# Mutating a helical minibinder against glycine cleavage system H protein

The starting design was an 81-residue minibinder that laid two helices against the glycine cleavage system H protein of Paramagnetospirillum magneticum. All structures and binding changes described here were computed by a model, not measured.

Target sequence: MSSKRFTKDHEWIEVDGDVGTVGISDYAQHALGDVVFVEVPEPGRVVAKGAEAAVVESVKAASEVYSPVSGTVTAGNQAIVDQPGLVNEAAEGAAWFFKLTLSNPGEVADLMDQAAYDAYLKTLE

Starting binder sequence: SDDAGDDLDDAEARALIARIRRRMGERYDRFKRRLGRDAARRVFVPHYRRFREAVRRRRFGRLERILDDARREADRVERAA

Structure prediction before any mutation:
């Protein structure tokens, strides 16, 4: 059973206790093409729901990664900064972008579960 | 030593950045079709990082040269393959 929640901007979050892990969906990495650059937020940074938190770029496209929820960043994934191509290989797993401590856990309820996200994706076809 | 391109207003800069990104992306895709993703990344990532840094520093006059350098390197690698 997937515990991921999704935004309409194709970010996902997975929550364990008061810690959220954030990345981009497989749909997003496919739409970008071959990812060549990633920037992640530094630990200690406070982000609001919907704020720009990271950057992901292919040669042909650049996107902001918005935080799905409010919180304080506890880690950025240096592996994808060093090897941006991991985003194409494991977007919804090992290629997470950042972790944060949630400041407003109720915000998670506003996000799409996997079934809702899959339905949303079908509307974009 | 300033380049005339470094004096662009924001709209002109955005248009130039978009044009260079599109052209680099088109060359990347052609290269990738011939020689594969790994080779395309090895050739283009260093030039893309130069492009990104030039944009961050508002050195817009360098963007065409960065694209030309990428194209020349891609051509050399393709000929050697």
């Amino acid at each position: 059973m997937s515990s991921k929640r999704f935004t309409k901007d194709h970010e996902w979050i997975e929550v364990d206790g008061d810690v959220g892990t954030v990345g981009i969906s497989d749909y997003a990495q496919h739409a970008l093409g071959d990812v060549v650059f990633v920037e992640v937020p530094e630990p200690g940074r406070v982000v609001a729901k919907g704020a720009e938190a990271a950057v992901v770029e292919s040669v042909k496209a650049a996107s902001e990664v918005y935080s799905p929820v409010s919180g304080t960043v506890t880690a950025g994934n240096q592996a994808i900064v060093d090897q941006p191509g991991l985003v194409n290989e494991a977007a919804e797993g090992a290629a997470w972008f950042f972790k944060l401590t949630l400041s407003n856990p109720g915000e998670v309820a506003d996000l799409m579960d996997q079934a809702a996200y899959d339905a949303y994706l079908k509307t974009l076809e | 030593s300033d380049d005339a391109g470094d004096d662009l207003d924001d709209a002109e800069a955005r248009a130039l950045i978009a044009r260079i990104r599109r052209r680099m992306g088109e060359r990347y895709d052609r290269f990738k079709r011939r020689l594969g993703r790994d080779a395309a990344r090895r050739v283009f990532v260093p030039h893309y990082r130069r492009f990104r840094e030039a944009v961050r520093r508002r050195r817009f006059g360098r963007l065409e040269r960065i694209l030309d350098d990428a194209r020349r390197e891609a051509d050399r690698v393709e000929r050697a393959a």

The binder's first helix lay along two target loops, with R21 against target K60 and A61, M24 and Y28 against target V59, and Y28 and K32 at target D34. From the second helix, binder R37 also reached target D34, and R41 met the backbone of target V35. Binder V45, Y48 and R52 covered the target's strand residues V36, F37 and E57.

All mutations were in the binder. Each variant was built on and compared with the reference, meaning the best design up to that point.

## Y28K

Binder Y28 hydrogen-bonded to target D34 and rested against it and V59. With Y28K, predicted binding weakened sharply. The variant could not be placed reliably on the target. Lysine might have complemented the aspartate's charge, but its thin, flexible chain was probably a poor substitute for a broad ring.

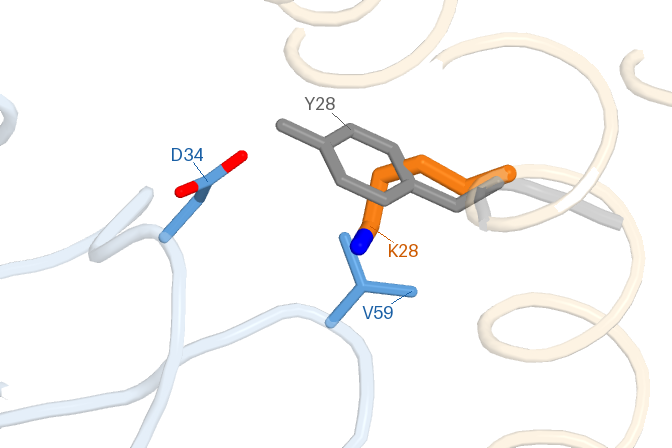
Y28K laid onto the reference pose, with the old side chain gray, the new one orange and target D34 and V59 blue. The close-ups each come from a single predicted structure, whose polar contacts are dashed; the text counts only contacts that most of the models share.

## R37H

Binder R37 formed a salt bridge with target D34. The predicted consequence of R37H was weakened binding. Histidine only grazed D34, and binder Y48 lost target E57, although R21 gained a salt bridge there. Being shorter and mostly uncharged, histidine probably could not replace the ion pair.

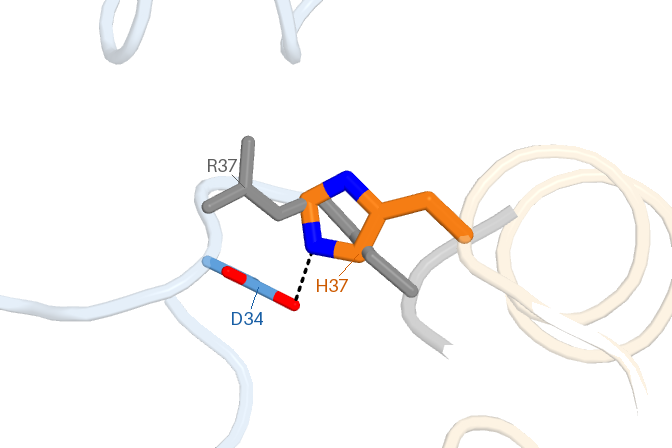
R37H beside target D34.

## M24I

Binder M24 leaned on target V59. M24I was flagged as probably looser than the reference in the model. Isoleucine made no lasting target contact, and binder Y48 and R52 lost packing against target E57. Branching close to the backbone may have shifted how the helix sat.

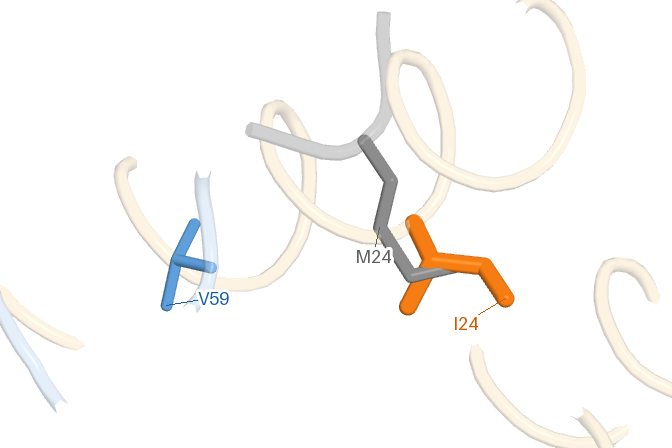
M24I beside target V59.

## R21K, Y28F and K32I

Binder R21 touched target K60 and A61, Y28 hydrogen-bonded to target D34, and K32 paired with that same acid. With these three mutations, modelled binding weakened. K21 formed a salt bridge with target E57 and F28 covered target D34, V36 and V59, but I32 hardly reached D34. Removing a positive charge there may have hurt, though the effects could not be separated.

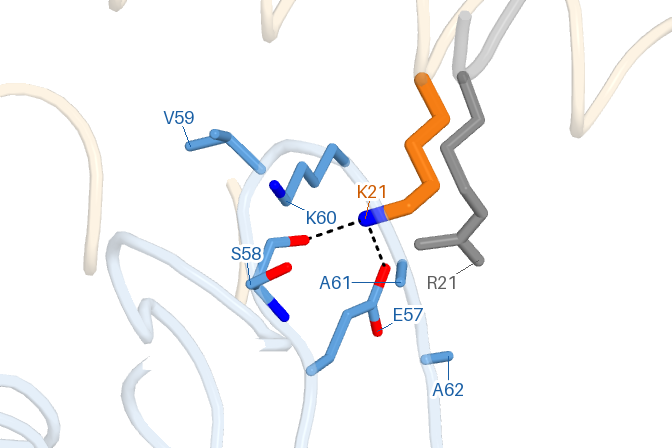
R21K beside target residues E57 through A62.

## R21Q

Binder R21 lay against target K60 and A61. The computed consequence of R21Q was weaker binding. Glutamine kept those contacts and added hydrogen bonds to the backbone of target S58, V59 and A61, so the contacts did not explain the decline.

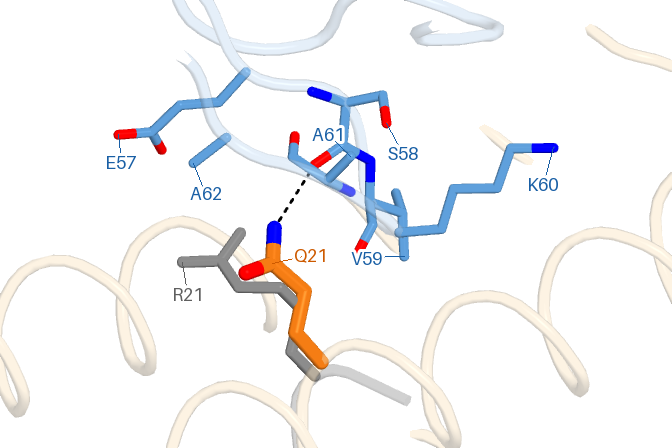
R21Q beside target residues E57 through A62.

## Y28R, Y48V and R49M

Binder Y28 covered target D34 and V59, Y48 spanned target V36, E57 and V59, and R49 had no regular partner. This variant was flagged as probably far looser than the reference in the model. No dependable bound arrangement emerged. Removing both rings plausibly left too little surface to cover the target's valines.

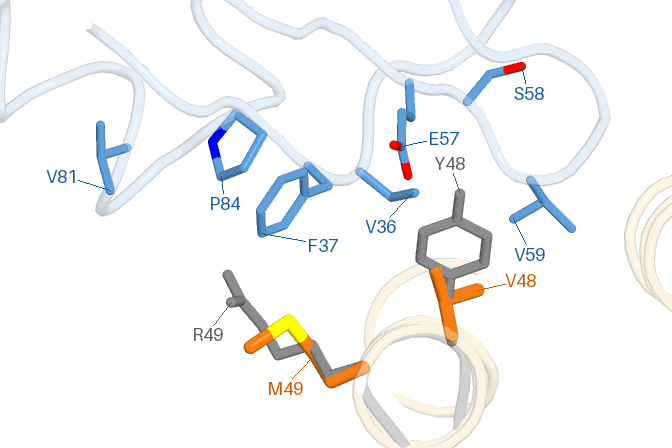
Y48V and R49M laid onto the reference pose, near target V36, F37, E57, V59, V81 and P84.

## D29Y, R41M and Y48F

Binder D29 had no stable contact, R41 hydrogen-bonded to the backbone of target V35, and Y48 to target E57. With the three mutations, predicted binding weakened. Y29 reached target D34 and V59, M41 lay on target D34 and V36, and F48 kept target V36 and V59. The new contacts may not have repaid the loss of both original hydrogen bonds.

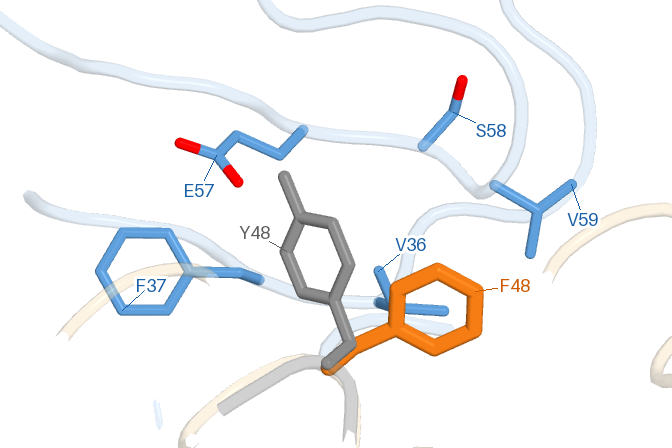
Y48F among target V36, F37, E57, S58 and V59.

## K32S, V45A and Y48L

Binder K32 paired with target D34, while V45 and Y48 shared target V36. The expected consequence of these mutations was weakened binding. S32 only brushed D34, A45 lost steady contact, and L48 kept target V36 and V59 but not E57. The smaller side chains probably filled the interface less well, with no single one clearly responsible.

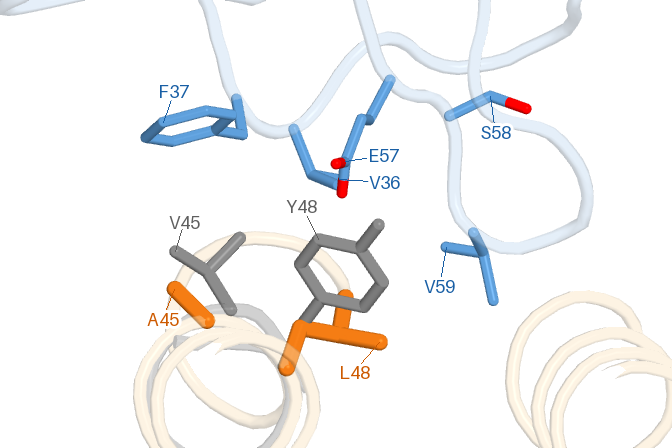
Y48L and V45A near target V36, F37, E57, S58 and V59.

## G25I

Binder G25 lightly touched target V59 and K60. The model flagged G25I as probably much looser than the reference. It found no trustworthy placement for the variant. Glycine may have left room for the target loop to approach the helix, room that a bulky side chain would fill.

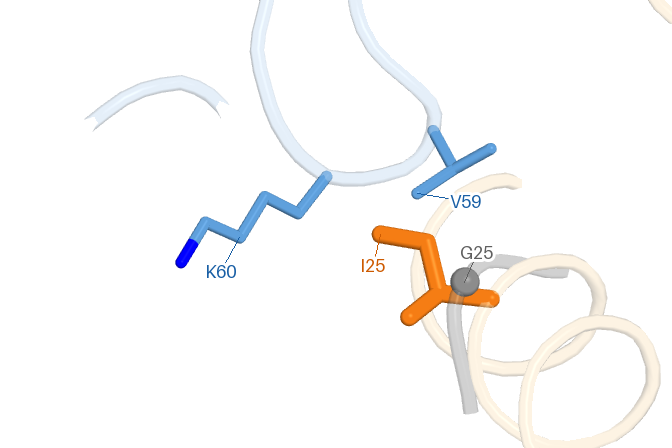
G25I beside target V59 and K60.

## R41Q

Binder R41 hydrogen-bonded to the backbone of target V35. With R41Q, predicted binding improved, and this variant became the reference. Glutamine bonded to the backbones of both target V35 and G85. Its shorter amide side chain, able to donate and accept hydrogen bonds, probably suited the gap between them.

Elsewhere, binder R21 gained a salt bridge with target E57, Y28 reached target V36, and R37 bonded to the backbone of target G85. Binder M24 came off target V59, and Y48 lost its hydrogen bond to target E57.

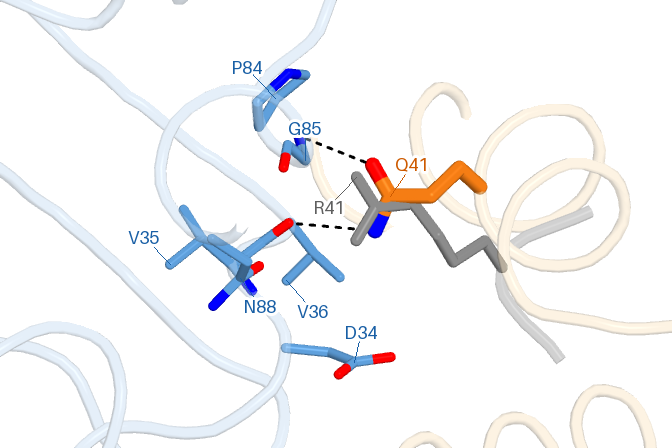
R41Q among target D34, V35, V36, P84, G85 and N88.

## D29Y

Binder D29 only skimmed target V59. The predicted consequence of D29Y was greatly weakened binding. The variant had no reliable docked position. Tyrosine here had made contacts when accompanied by R41M and Y48F, so its fit may have depended on its neighbours, but the cause remained unclear.

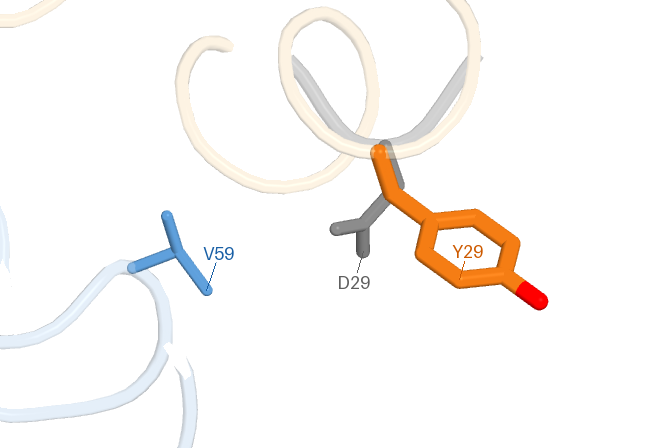
D29Y laid onto the reference pose beside target V59.

## Y28N, R52F and R56Y

Binder Y28 covered target D34, V36 and V59, while R52 and R56 formed salt bridges with target E57 and E39, respectively. The prediction flagged this set as probably looser than the reference. N28 scarcely met the valines. F52 and Y56 both lay against target F37, and Y56 hydrogen-bonded to target E57. That probably fell short of replacing the lost ring and ion pairs.

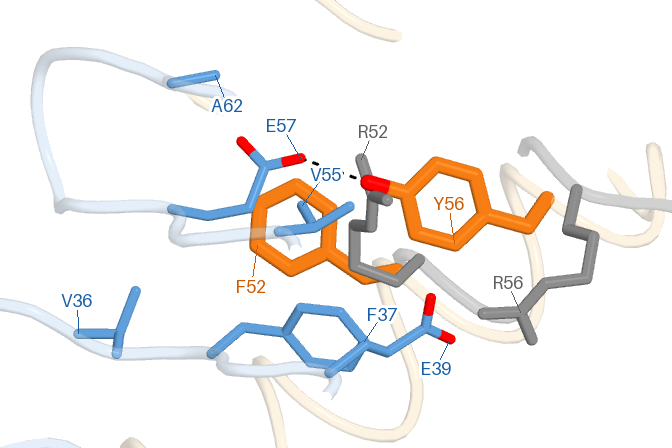
R52F and R56Y near target residues including F37, E39 and E57.

## Y48F

In this reference, binder Y48 rested on target V36. With Y48F alone, computed binding weakened. Phenylalanine kept that contact and added target V59. The hydroxyl seemed to matter, but the contacts did not show why, since its bond to target E57 was already absent.

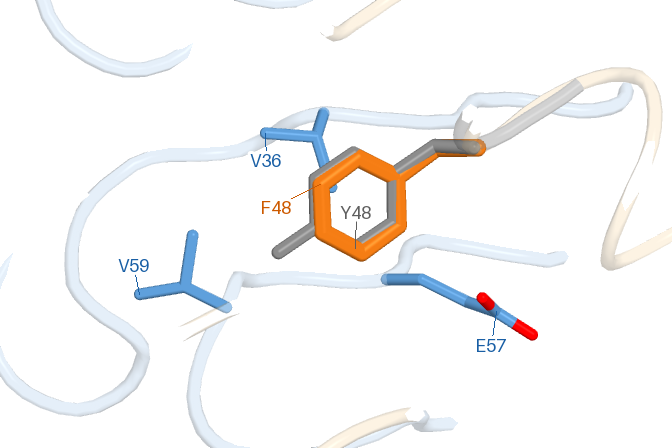
Y48F beside target V36, E57 and V59.

## Y28F

Binder Y28 hydrogen-bonded to target D34 and lay across it, V36 and V59. The modelled consequence of Y28F was roughly preserved binding, and the reference kept its tyrosine. Phenylalanine retained the packing without the hydrogen bond. Taken with Y28K, this suggested that the ring mattered more than the hydroxyl.

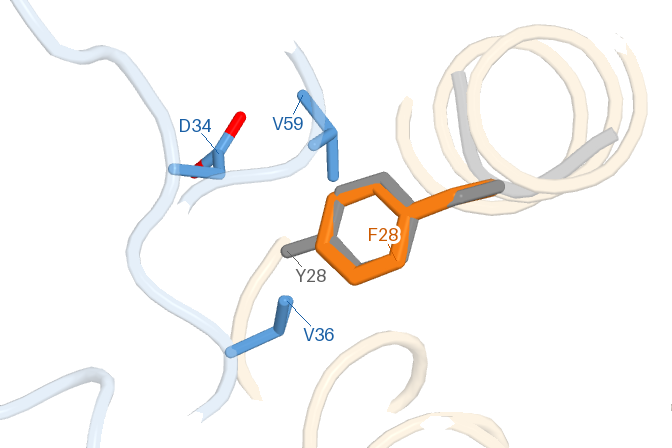
Y28F beside target D34, V36 and V59.

## D29E, E53Y and V55A

Binder D29 grazed target V59, while binder E53 and V55 had no lasting target contact. The model flagged this variant as probably tighter than the reference, and all three mutations were carried forward with R41Q. Y53 now lay against target F37, whereas E29 still only grazed V59 and A55 stayed out of contact. Binder R21 also gained packing against target E57 and a bond to the backbone of target S58. The new aromatic contact was a plausible source of the gain, but E53Y was never tested alone.

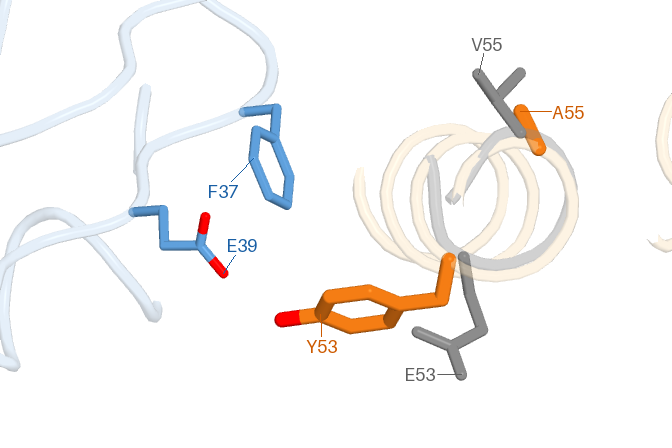
Binder mutations E53Y and V55A with target F37 and E39.

## G25A, Q41V and R49Q

Binder G25 brushed target V59, Q41 linked the backbones of target V35 and G85, and R49 lay on target F37. With these mutations, predicted binding fell steeply. A25 touched target K60, but neither V41 nor Q49 held a contact. Valine's side chain cannot form hydrogen bonds, so the lost backbone link probably contributed, perhaps alongside crowding at position 25 and less cover for F37.

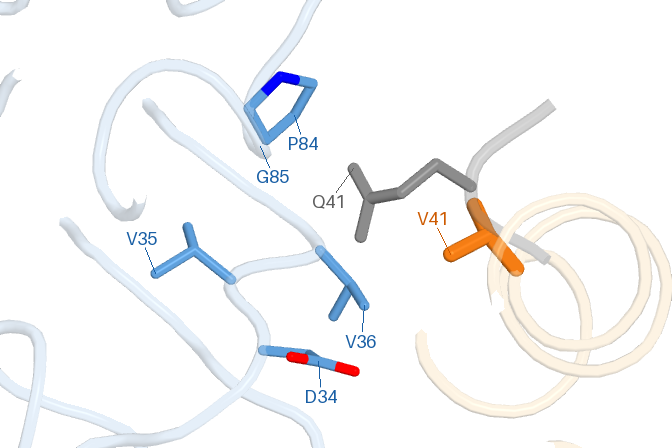
Q41V among target D34, V35, V36, P84 and G85.

## K32Y, Q41V and V45M

Binder K32 paired with target D34, Q41 bonded to target V35 and G85, and V45 sat against target V36 and P84. The computed consequence of replacing all three was much weaker binding. The bound geometry was too uncertain to interpret. Losing a charge and an amide while lengthening residue 45 could each have played a part.

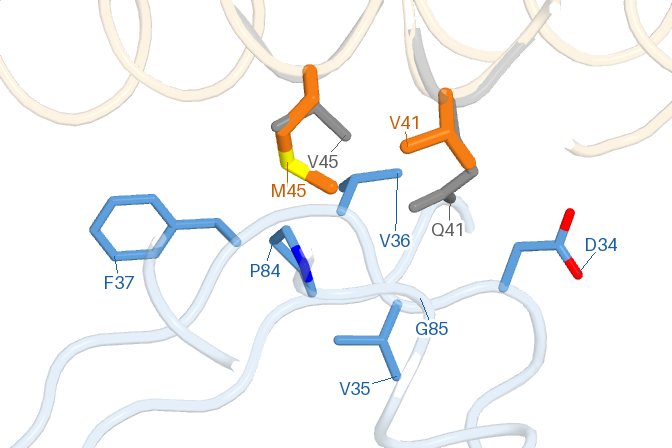
V45M and Q41V laid onto the reference pose, near target D34 through F37, P84 and G85.

## Y28M, K32R and R52L

Binder Y28 covered target D34, V36 and V59, while K32 and R52 paired with target D34 and E57, respectively. The prediction flagged this combination as probably far looser than the reference. R32 kept its salt bridge, but M28 missed target V59, and L52 touched target F37 and E57 without offering a charge. The changes at 28 and 52 seemed the likelier causes.

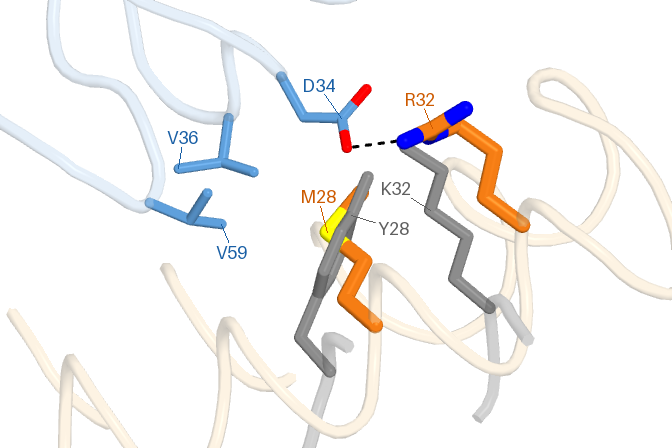
Y28M and K32R beside target D34, V36 and V59.

## E29F, Y48A and R52K

Binder E29 skimmed target V59, Y48 rested on target V36, and R52 met target F37 and E57. With these mutations, modelled binding weakened greatly. F29 found no steady partner, A48 still touched V36, and K52 kept the salt bridge. Binder R21 lost its bond to target S58, and Y28 left target V36. Removing the large ring at 48 may have unsettled its neighbours, though this was not isolated.

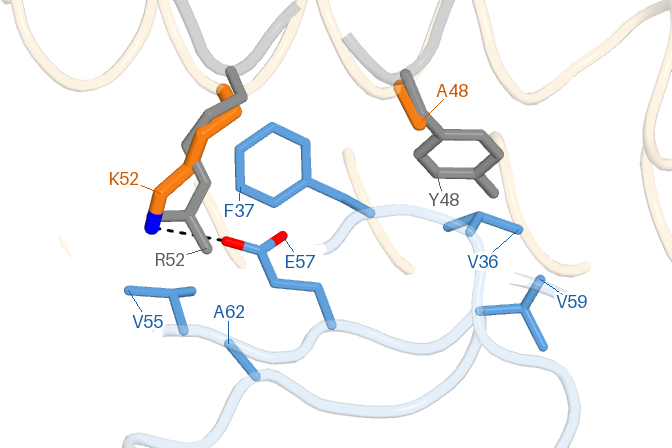
R52K and Y48A near target residues including V36, F37, E57 and V59.

## The final design and what the target wants

The best design carried D29E, R41Q, E53Y and V55A. It was predicted to bind far better than the start, with a confidently modelled interface.

Final binder sequence: SDDAGDDLDDAEARALIARIRRRMGERYERFKRRLGRDAAQRVFVPHYRRFRYAARRRRFGRLERILDDARREADRVERAA

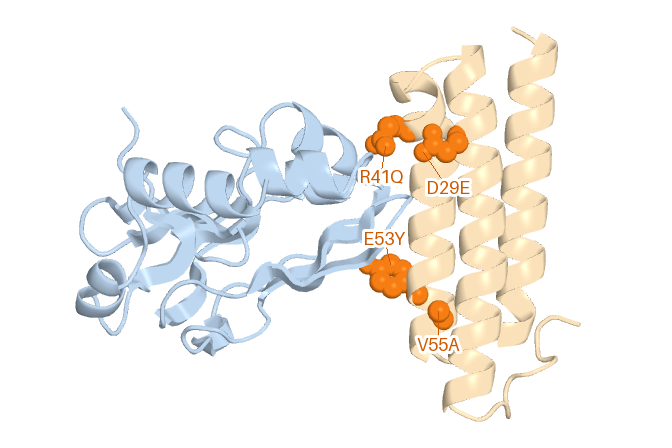
The final complex, with the target pale blue, the binder pale orange and side chains that differ from the start as orange spheres.

The predictions favored nonpolar cover over target V36, F37 and V59. Binder position 28 did best with an aromatic ring, either tyrosine or phenylalanine, while position 48 preferred tyrosine. Binder V45 sat against target V36 and P84, and binder R49, R52 and Y53 gathered around target F37. At position 41, glutamine linking the backbones of target V35 and G85 gave the only predicted gain traced to a single mutation.

Around that patch, the favored design met the target's acids with long, positive side chains: binder R21 and R52 at target E57, K32 at target D34, R56 at target E39, and R37 lying on target D34 while pairing with target E89. Single mutations supported arginine at 21 and 37; the other positions changed only in combinations.

The predictions disfavored isoleucine in place of binder G25 or M24, tyrosine at 29, and variants that removed the ring at 28 or 48 or put valine at 41. Extra contacts alone were a poor guide, since R21Q and Y48F both added some and were still predicted to bind more weakly.